Antibody variants against a bacterial SnoaL-like protein

The site on this bacterial SnoaL-like domain-containing protein posed a problem of mixed chemistry. Its helices and strands placed acidic, amide and hydroxyl groups among aromatic and aliphatic side chains, while a loop offered both nonpolar surface and backbone groups. An antibody Fv had to cover the greasy parts while replacing the hydrogen bonds that the polar parts would otherwise make with water.

Target sequence: MNKQQKKVIENYIKAYNDFDINGMTKDLTENVVFENVSNGNVELRTEGIEEFTKQAELAKQYFTERKQTVEFWEFNNSKVTVGIDYKAVLAVDLPNGMKTGDILQLMGKSEFEFENGKIKSITDKS

Starting Fv: VH: QVQLVQSGAEVKKPGASVKVSCKAFGYSSTALFIHWVRQAPGQGLEWVGWIDPGSGETRYAQKFQGRVTMTRDTSISTAYMELSRLRSDDTAVYYCARPNLGRWTFSYSWGQGTMVTVSS VL: DIQMTQSPSSVSASVGDRVTIACQASQYLDDGPNWYQQRPGKAPQLLIYKGLLFKSGVPSRFSGSGSGTDFTLTINSLQPEDFATYYCQQDDTDTVTFGGGTKLEIK

Folding the sequences together gives this model.
């Protein structure tokens, strides 16, 4: 169970890092819920693979390179929490003073919930 | 991830100065620009300027050159905007805003706004 | 500073209508403008960043288009919650400029 959950999540993270949207959706349930939470606020929520895919395609535009690196794993039955060290190279200038080619670094978490061996929810927290 | 809390409302006379504070709460490993935007009653948004809290570098809208000074105190994660030689058309809500970028989204954190009223 | 000229200043429309809001920059922009929605008594909220859909939960009925100096925000099938004032904003230079705003009133 933990080994299979870990493999599914590792494949998802690798697909993210490779800009491979099809690979990211491969092991998601049809009704998957995705949330991106910052400072306790839900800043992005999708319901179902179609909405998830549209937002995942949009997110590709900000970076020329991106990499989530797993720092730690916490397994609790159907829930898996993953600590993330994130590094990315900007594809655009931002009004926060960052420029194209600058490196974004941040720490966060991803919380996965499983249903029948597939991911039914993802919560990214920063 | 970052909450911005501004100082309270102020009432000033023409010719005076006002200094509005904007304190950042929450942890951030990156010093990002803080923008100041104002909105007079019933009017549109007007950018005042930005400050880079890391370097102290500033840029101001041409309209405010010579009257606005933006500073920061990194030890308390606070940015300041001071507007001098106030006149009645400076009556507005003044917002600070900080752009944030994450794995999926680019968003802004906005302060709650500070009402500055300039009247005789 | 780059001037952003927004039109119309206000528009009244019915639920289900298609509304377009125009924004013209005084000089060429490399990227499209940002678009903000502001509801009465609230801080502005980002809708579209540099011609892209950016904010969480922005309905597909919102879209931005245009290039160079001429840009539009389009709302297809207007909903009651779309009552707000809309601003375009450039940030291509080291300064920032907002358009004058377009107040959208729902009949």
């Amino acid at each position: 169970m933990n080994k299979q959950q870990k493999k599914v999540i590792e494949n998802y993270i690798k697909a993210y890092n490779d800009f491979d949207i099809n690979g990211m959706t491969k092991d998601l349930t049809e009704n998957v819920v995705f949330e991106n939470v910052s400072n306790g606020n839900v800043e992005l929520r999708t319901e179902g693979i179609e909405e998830f895919t549209k937002q995942a395609e949009l997110a590709k535009q900000y970076f020329t390179e991106r990499k989530q690196t797993v720092e730690f794993w916490e397994f609790n039955n159907s829930k898996v929490t993953v600590g993330i060290d994130y590094k990315a190279v900007l594809a655009v200038d931002l009004p926060n003073g960052m420029k194209t080619g600058d490196i974004l670094q941040l720490m966060g978490k991803s919380e996965f919930e499983f249903e029948n061996g597939k991911i039914k929810s993802i919560t990214d927290k920063s | 991830q970052v909450q911005l809390v501004q100082s309270g409302a102020e009432v000033k006379k023409p010719g005076a100065s006002v200094k509005v504070s904007c304190k950042a709460f929450g942890y951030s490993s990156t010093a990002l620009f803080i923008h100041w935007v104002r909105q007079a009653p019933g009017q549109g948004l007007e950018w005042v300027g930005w400050i880079d809290p890391g370097s102290g570098e500033t840029r101001y809208a041409q309209k405010f050159q010579g009257r606005v000074t933006m500073t920061r105190d990194t030890s308390i994660s606070t940015a300041y905007m001071e507007l001098s030689r106030l006149r009645s058309d400076d009556t507005a809500v003044y917002y600070c805003a900080r752009p944030n970028l994450g794995r999926w989204t680019f968003s802004y954190s906005w302060g709650q706004g500070t009402m500055v009223t300039v009247s005789s | 500073d780059i001037q952003m000229t927004q039109s119309p200043s206000s528009v009244s429309a019915s639920v289900g209508d298609r509304v377009t809001i125009a924004c013209q920059a005084s000089q060429y922009l490399d990227d499209g403008p940002n678009w903000y929605q502001q509801r009465p008594g609230k801080a502005p909220q980002l809708l579209i960043y540099k011609g892209l859909l950016f904010k969480s939960g922005v309905p597909s009925r919102f879209s931005g288009s245009g290039s160079g100096t001429d840009f539009t925000l389009t709302i297809n099938s207007l909903q009651p919650e779309d009552f707000a004032t809309y601003y375009c904003q450039q940030d291509d230079t080291d300064t920032v400029t907002f358009g004058g705003g377009t107040k959208l009133e729902i009949k």

All structures and binding outcomes here were computed rather than measured. Antibody residues carry the label HC or LC, for heavy or light chain, and unlabelled residues belong to the target. Numbering is sequential along each chain.

In the starting model, CDR-H3 set HC Arg103 against Asp124 and its polar neighbours, and HC Trp104 among Met24, Phe34 and Phe52. CDR-H1 lay along the target loop from Pro95 to Met98. Each variant was made from the incumbent, the best design up to that point, and compared with it.

The first variant had glutamate in place of HC His35 and tryptophan in place of HC Gly102, and predicted binding was far weaker. The histidine had hydrogen bonded to the Pro95 backbone, while the glycine had only grazed Phe63, Leu104 and Leu106. The new complex could not be modelled reliably. A lost bond or crowding by the indole might have been responsible, but the two could not be separated.

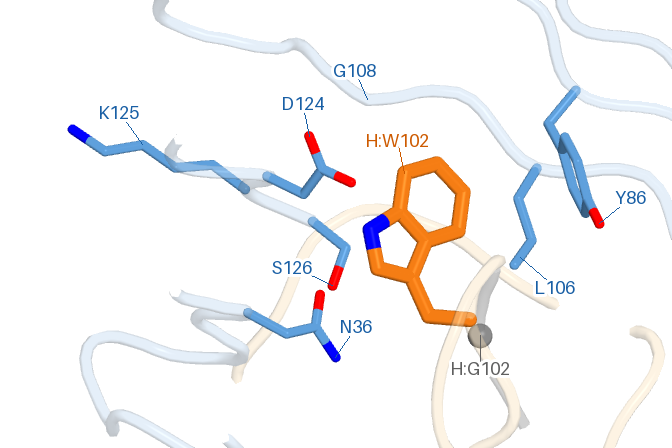
Tryptophan (orange) in place of HC Gly102 (gray), with target residues in blue, including Asn36, Tyr86, Leu106 and Asp124. Each close-up shows one of several predicted models, with close polar atoms joined by dashes; the text follows the consensus of the predictions, so the two can differ.

Serine in place of HC Pro99, with phenylalanine in place of HC Tyr108, was predicted to be harmless but no improvement. The proline had rested against Pro95 and Asn96, whereas serine scarcely reached Asn96. Phenylalanine met Pro95 more fully than tyrosine had, so a loss and a gain within CDR-H3 may have cancelled. Neither change was kept.

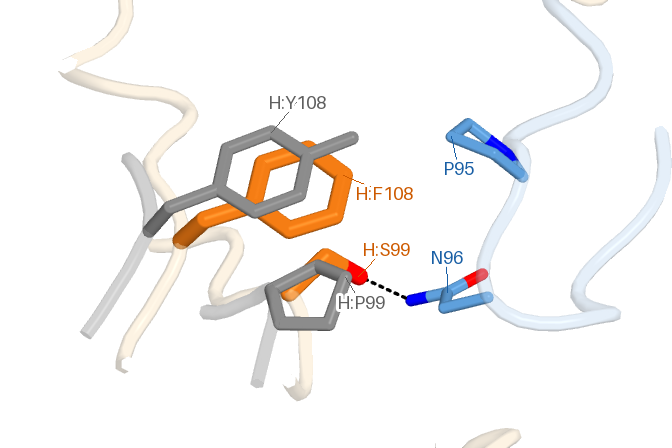
Serine in place of HC Pro99 and phenylalanine in place of HC Tyr108, with target Pro95 and Asn96.

Tryptophan in place of LC Ser56 was inferior by the score. This CDR-L2 serine had brushed Glu43 and Leu44. The indole settled against Leu44, but HC Pro99 lost its contact with Pro95. Perhaps accommodating the large ring disturbed the fit elsewhere.

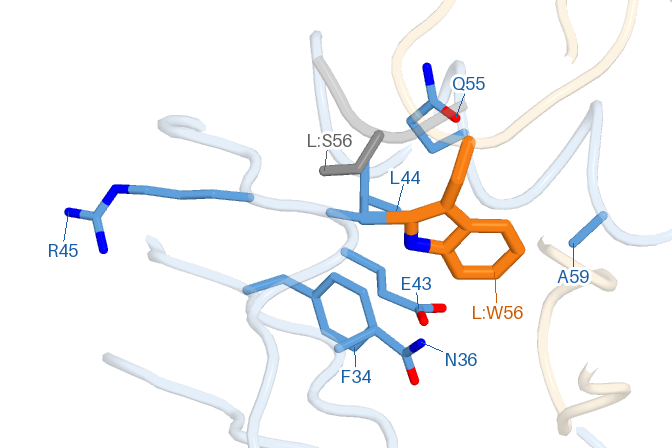
Tryptophan in place of LC Ser56, with target residues including Glu43, Leu44 and Arg45.

With valine in place of HC Arg103, predicted binding was far weaker. The arginine had formed a salt bridge with Asp124, lain against Tyr86, and hydrogen bonded to Gln68, Ser110 and the backbones of Lys109 and Lys125. No dependable model of the variant emerged. Valine lacks the reach, charge and donors of an arginine side chain, which probably explained the cost of this single change.

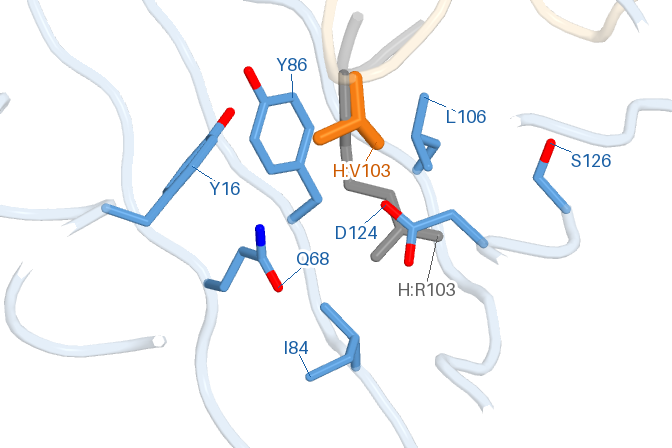
Valine in place of HC Arg103, with target residues including Tyr16, Gln68, Tyr86 and Asp124.

Tyrosine in place of HC Leu32 and alanine in place of HC Thr105 were together predicted to be helpful, and this variant became the incumbent. Tyrosine lay against Asn96 and Met98, just as leucine had. Alanine gave up the threonine's hydrogen bond to Asn36 and its contact with Leu44, finding no steady partner. The broad ring may have covered the loop better, but the contacts alone did not explain the gain.

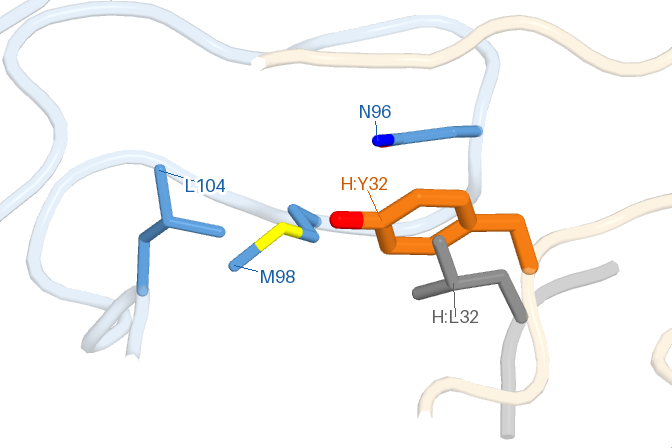
Tyrosine in place of HC Leu32, with target Asn96, Met98 and Leu104.

Proline in place of HC Phe33 was far inferior by the score. The phenylalanine had touched Asn96 and Gly97 and shared a main-chain hydrogen bond with Asn96. Proline still touched Asn96, but that bond vanished, as did the one from HC His35 to Pro95. Proline has no amide hydrogen and restricts the backbone, so it probably spoiled the pairing of CDR-H1 with the target loop.

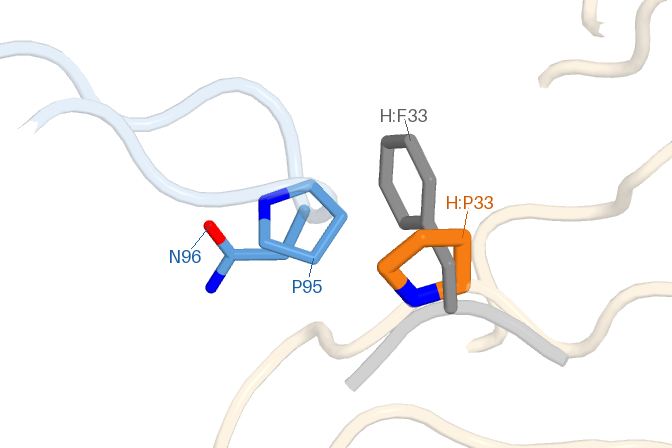
Proline in place of HC Phe33, with target Pro95 and Asn96 and the old binder overlaid on the new pose.

Valine in place of HC Tyr32, combined with arginine in place of LC Phe54, gave weaker predicted binding. Valine lost Met98 and hardly reached Asn96. The arginine formed a salt bridge with Glu51, where phenylalanine had only skimmed Tyr62. Poorer coverage of the loop was a plausible cause, although an ion pair also costs desolvation and need not have helped.

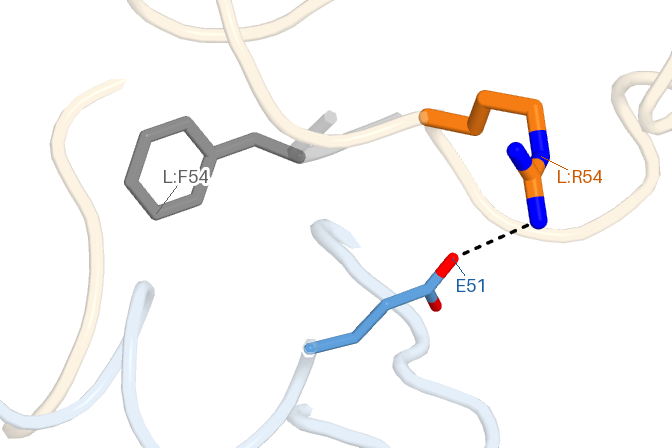
Arginine in place of LC Phe54, with target Glu51 and the old binder overlaid on the new pose.

Leucine in place of HC Tyr32 and serine in place of LC Leu53 were predicted to be very harmful as a pair. Leucine kept only a glancing contact with Asn96, and the main-chain bond between HC Phe33 and Asn96 disappeared. The light-chain position, which had brushed Leu58 and Gln61, now brushed only Leu58. A loosened CDR-H1 seemed likely, but leucine had fitted this loop in the starting design, so it could not take the blame alone.

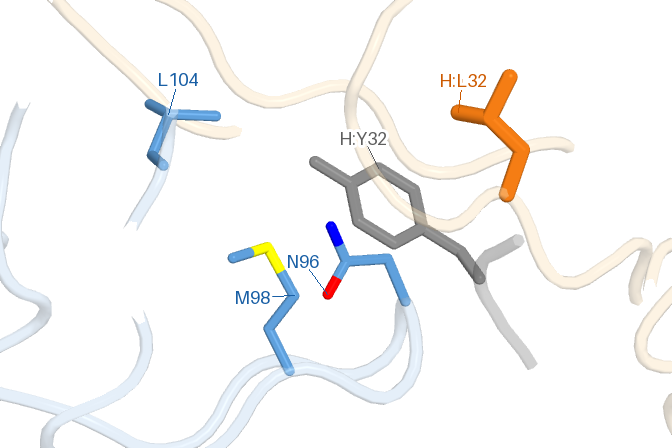
Leucine in place of HC Tyr32, with target Asn96, Met98 and Leu104.

Serine in place of HC Gly102 and isoleucine in place of LC Leu53 left predicted binding about the same, and the incumbent stayed. Both positions had been marginal contacts. Serine now hydrogen bonded to Asn36 and isoleucine leaned on Gln61 and Tyr62, while HC Trp104 lost its packing against Gln55. The additions may simply have offset that loss.

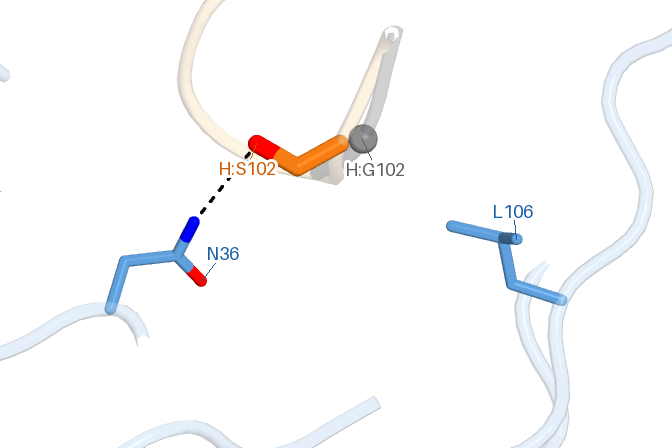
Serine in place of HC Gly102, with target Asn36 and Leu106.

A variant with isoleucine in place of HC Leu101 and arginine in place of LC Asp31 was superior by the score, and both changes were carried forward. Isoleucine let go of Leu90 but retained the hydrophobic cluster of Tyr62, Phe63, Leu94 and Leu104. Arginine reached from CDR-L1 to Tyr62 and Val92, where aspartate had made no lasting contact. LC Lys50 also met Leu58, and LC Val96 met Pro95. Broader light-chain packing was a reasonable explanation, though neither change was tested alone.

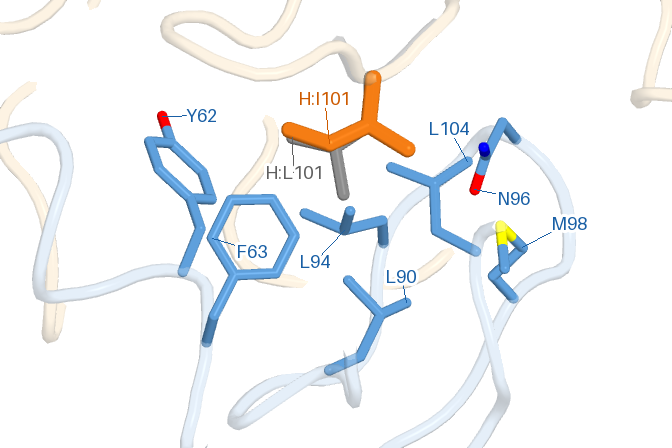
Isoleucine in place of HC Leu101, with target residues including Tyr62, Phe63, Leu90, Leu94 and Leu104.

With aspartate in place of HC Ser107 and valine in place of LC Arg31, predicted binding was weaker. The serine had hydrogen bonded to Glu43, and aspartate instead brought a negative charge close to that carboxylate. Valine retained Val92 but lost Tyr62, as did HC Ile101 and HC Phe106. Both repulsion and thinner packing around Tyr62 could have contributed.

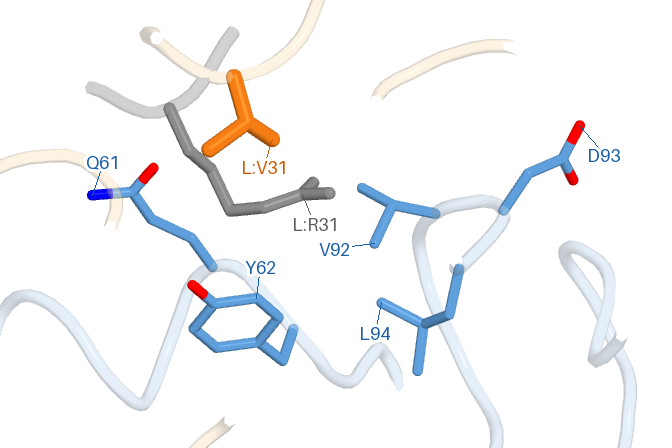
Valine in place of LC Arg31, with target residues including Tyr62 and Val92.

Proline in place of LC Phe54, together with glutamate in place of LC Asp94, was predicted to be harmful. The first change traded a faint contact with Leu44 for one with Leu58, and the second gave up faint contacts with the target's Leu94 and Pro95. Those differences explained little. The cost may have been indirect, since LC Arg31 parted from Val92, LC Val96 from Pro95, and HC Trp104 from Asn36.

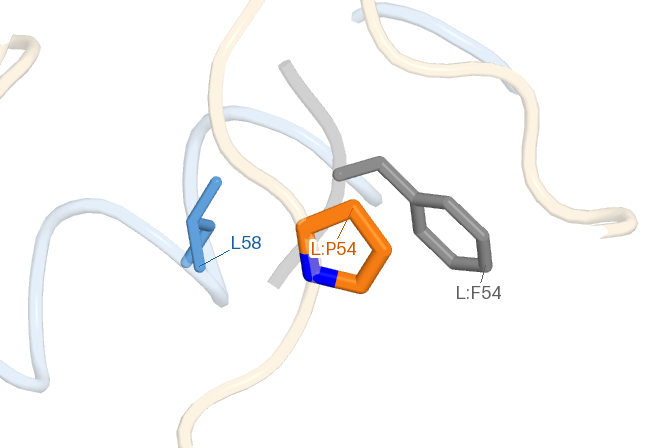
Proline in place of LC Phe54, with target Leu58 and the old binder overlaid on the new pose.

Leucine in place of HC Phe106 made predicted binding stronger and gave a new incumbent. Phenylalanine had touched Tyr62, Leu94, Pro95 and Asn96. Leucine kept only Tyr62 and Pro95, but HC Pro99 regained its contact with Pro95. The smaller hydrophobic side chain may have let CDR-H3 sit more comfortably against the loop despite touching less of it.

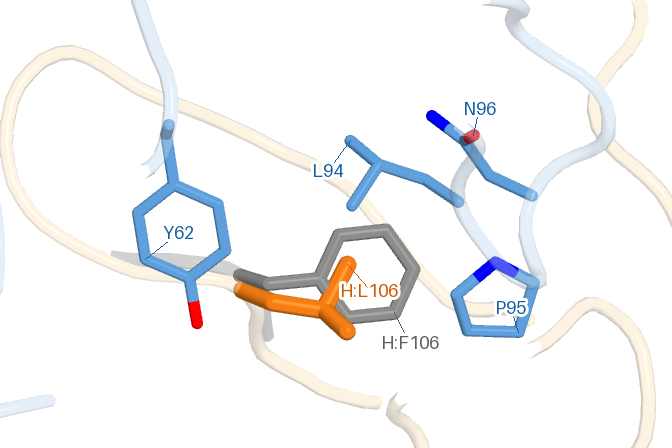
Leucine in place of HC Phe106, with target Tyr62, Leu94, Pro95 and Asn96.

The combination of histidine in place of HC Trp104 and glutamate in place of HC Ser107 was inferior by the score. Histidine preserved the hydrogen bonds to Gln55 and Asp124 but no longer reached Tyr16, Met24, Phe52 or Ala56. Glutamate, like aspartate earlier, replaced a hydrogen bond to Glu43 with a nearby like charge. An underfilled pocket and repulsion were both credible causes.

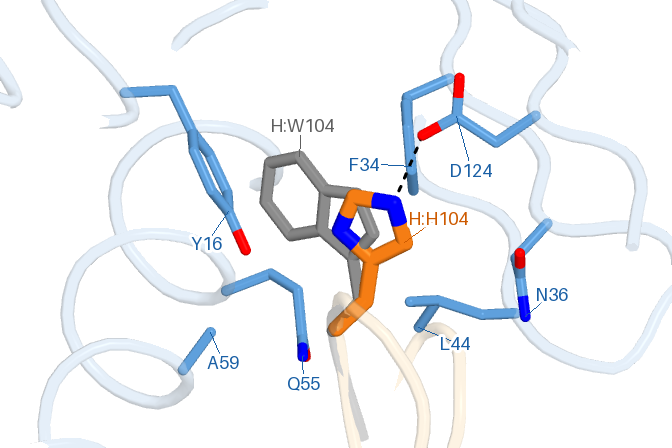
Histidine in place of HC Trp104, with target residues including Phe34, Asn36, Gln55 and Asp124.

Leucine in place of HC Trp104 and aspartate in place of LC Ser56 made predicted binding far weaker. Leucine still met Tyr16, Phe34 and Phe52 and added Ala59, but its losses included Met24, Ala56 and the hydrogen bond to Asp124. The serine had by now rested against Arg45, whereas aspartate only grazed Val42. Taken with the histidine variant, this suggested that the pocket preferred both bulk and a donor, though each variant carried a second change.

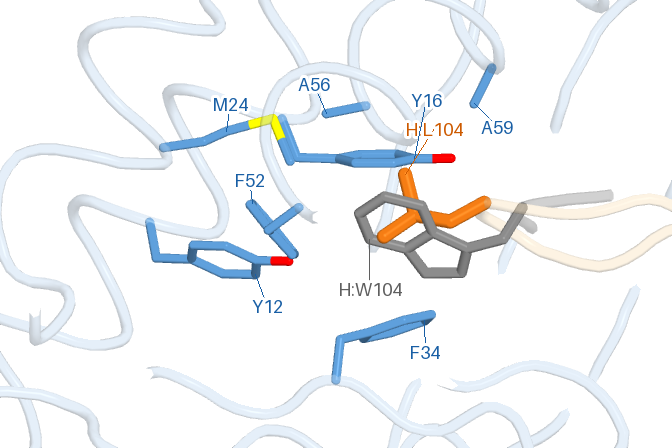
Leucine in place of HC Trp104, with target residues including Tyr16, Met24, Phe34 and Phe52.

Serine in place of HC Arg103, paired with arginine in place of LC Asp91, was predicted to be very harmful. Serine kept the main-chain bond to Tyr16 and the contact with Tyr86, but the salt bridge and surrounding hydrogen bonds were gone. HC Trp104 also lost its bond to Asp124. The light-chain change merely moved a slight contact from Pro95 to Tyr62. Given the earlier valine result, losing HC Arg103 was the likelier cause.

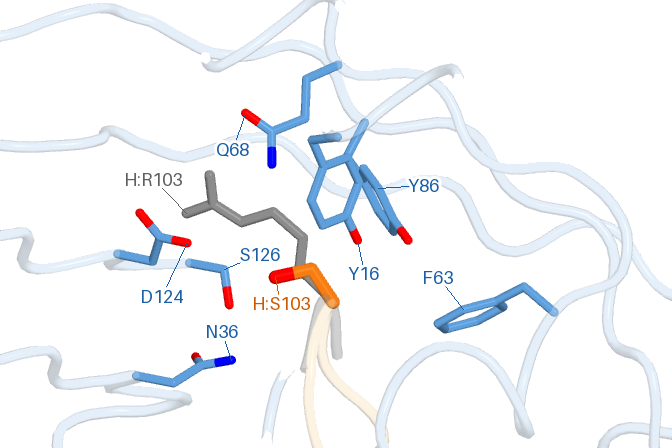
Serine in place of HC Arg103, with target residues including Tyr16, Gln68, Tyr86 and Asp124.

Proline in place of HC Phe33 with leucine in place of LC Phe54 was far inferior by the score. Once again, the CDR-H1 hydrogen bonds to Asn96 and Pro95 disappeared. In the incumbent, LC Phe54 had touched Glu43 and made a main-chain bond with Arg45, but leucine lay against Leu58 instead. The Fv shifted on the target, and HC Trp104 lost Tyr16 and its bond to Gln55. Proline alone had been very costly, so the leucine's share remained uncertain.

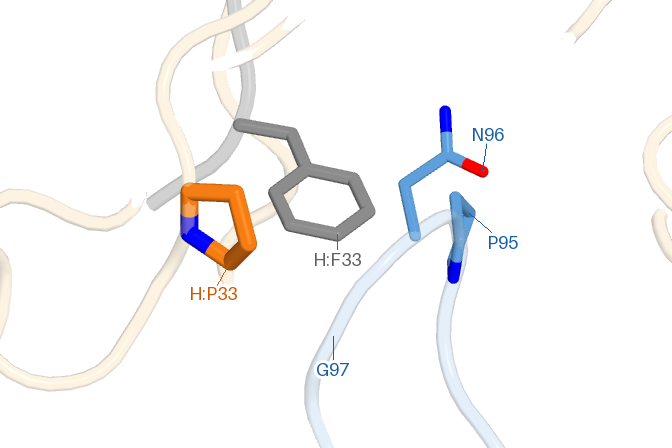
Proline in place of HC Phe33, with target Pro95, Asn96 and Gly97.

The best design overall carried tyrosine in place of HC Leu32, isoleucine in place of HC Leu101, alanine in place of HC Thr105, leucine in place of HC Phe106 and arginine in place of LC Asp31. Its predicted binding was far stronger than that of the start, and its interface was modelled with confidence.

Final Fv: VH: QVQLVQSGAEVKKPGASVKVSCKAFGYSSTAYFIHWVRQAPGQGLEWVGWIDPGSGETRYAQKFQGRVTMTRDTSISTAYMELSRLRSDDTAVYYCARPNIGRWALSYSWGQGTMVTVSS VL: DIQMTQSPSSVSASVGDRVTIACQASQYLDRGPNWYQQRPGKAPQLLIYKGLLFKSGVPSRFSGSGSGTDFTLTINSLQPEDFATYYCQQDDTDTVTFGGGTKLEIK

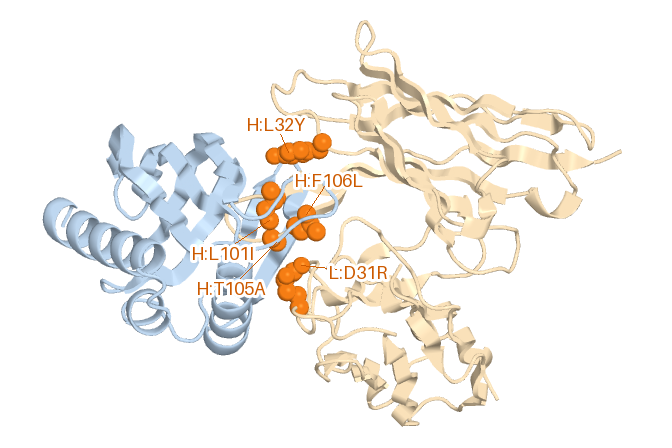
The whole final complex, with the target pale blue, the binder pale orange and the side chains that differ from the start as orange spheres.

The predictions favored an interface anchored by CDR-H3. HC Arg103 supplied a long, positive side chain for Asp124 and its polar neighbours, and HC Trp104 supplied a large aromatic ring that also donated a hydrogen bond. Along the target loop, the better models preserved the hydrogen bonds of HC His35 and the HC Phe33 backbone, and leucine was preferred to phenylalanine at HC 106. Paired changes gave more tentative support to tyrosine at HC 32, an aliphatic residue at HC 101, a small neutral donor at HC 107 and a long side chain such as arginine at LC 31. The predictions argued against shortening HC Arg103, proline at HC 33 and tryptophan at LC 56, and, less directly, against shrinking HC Trp104 or placing an acid beside the target's Glu43.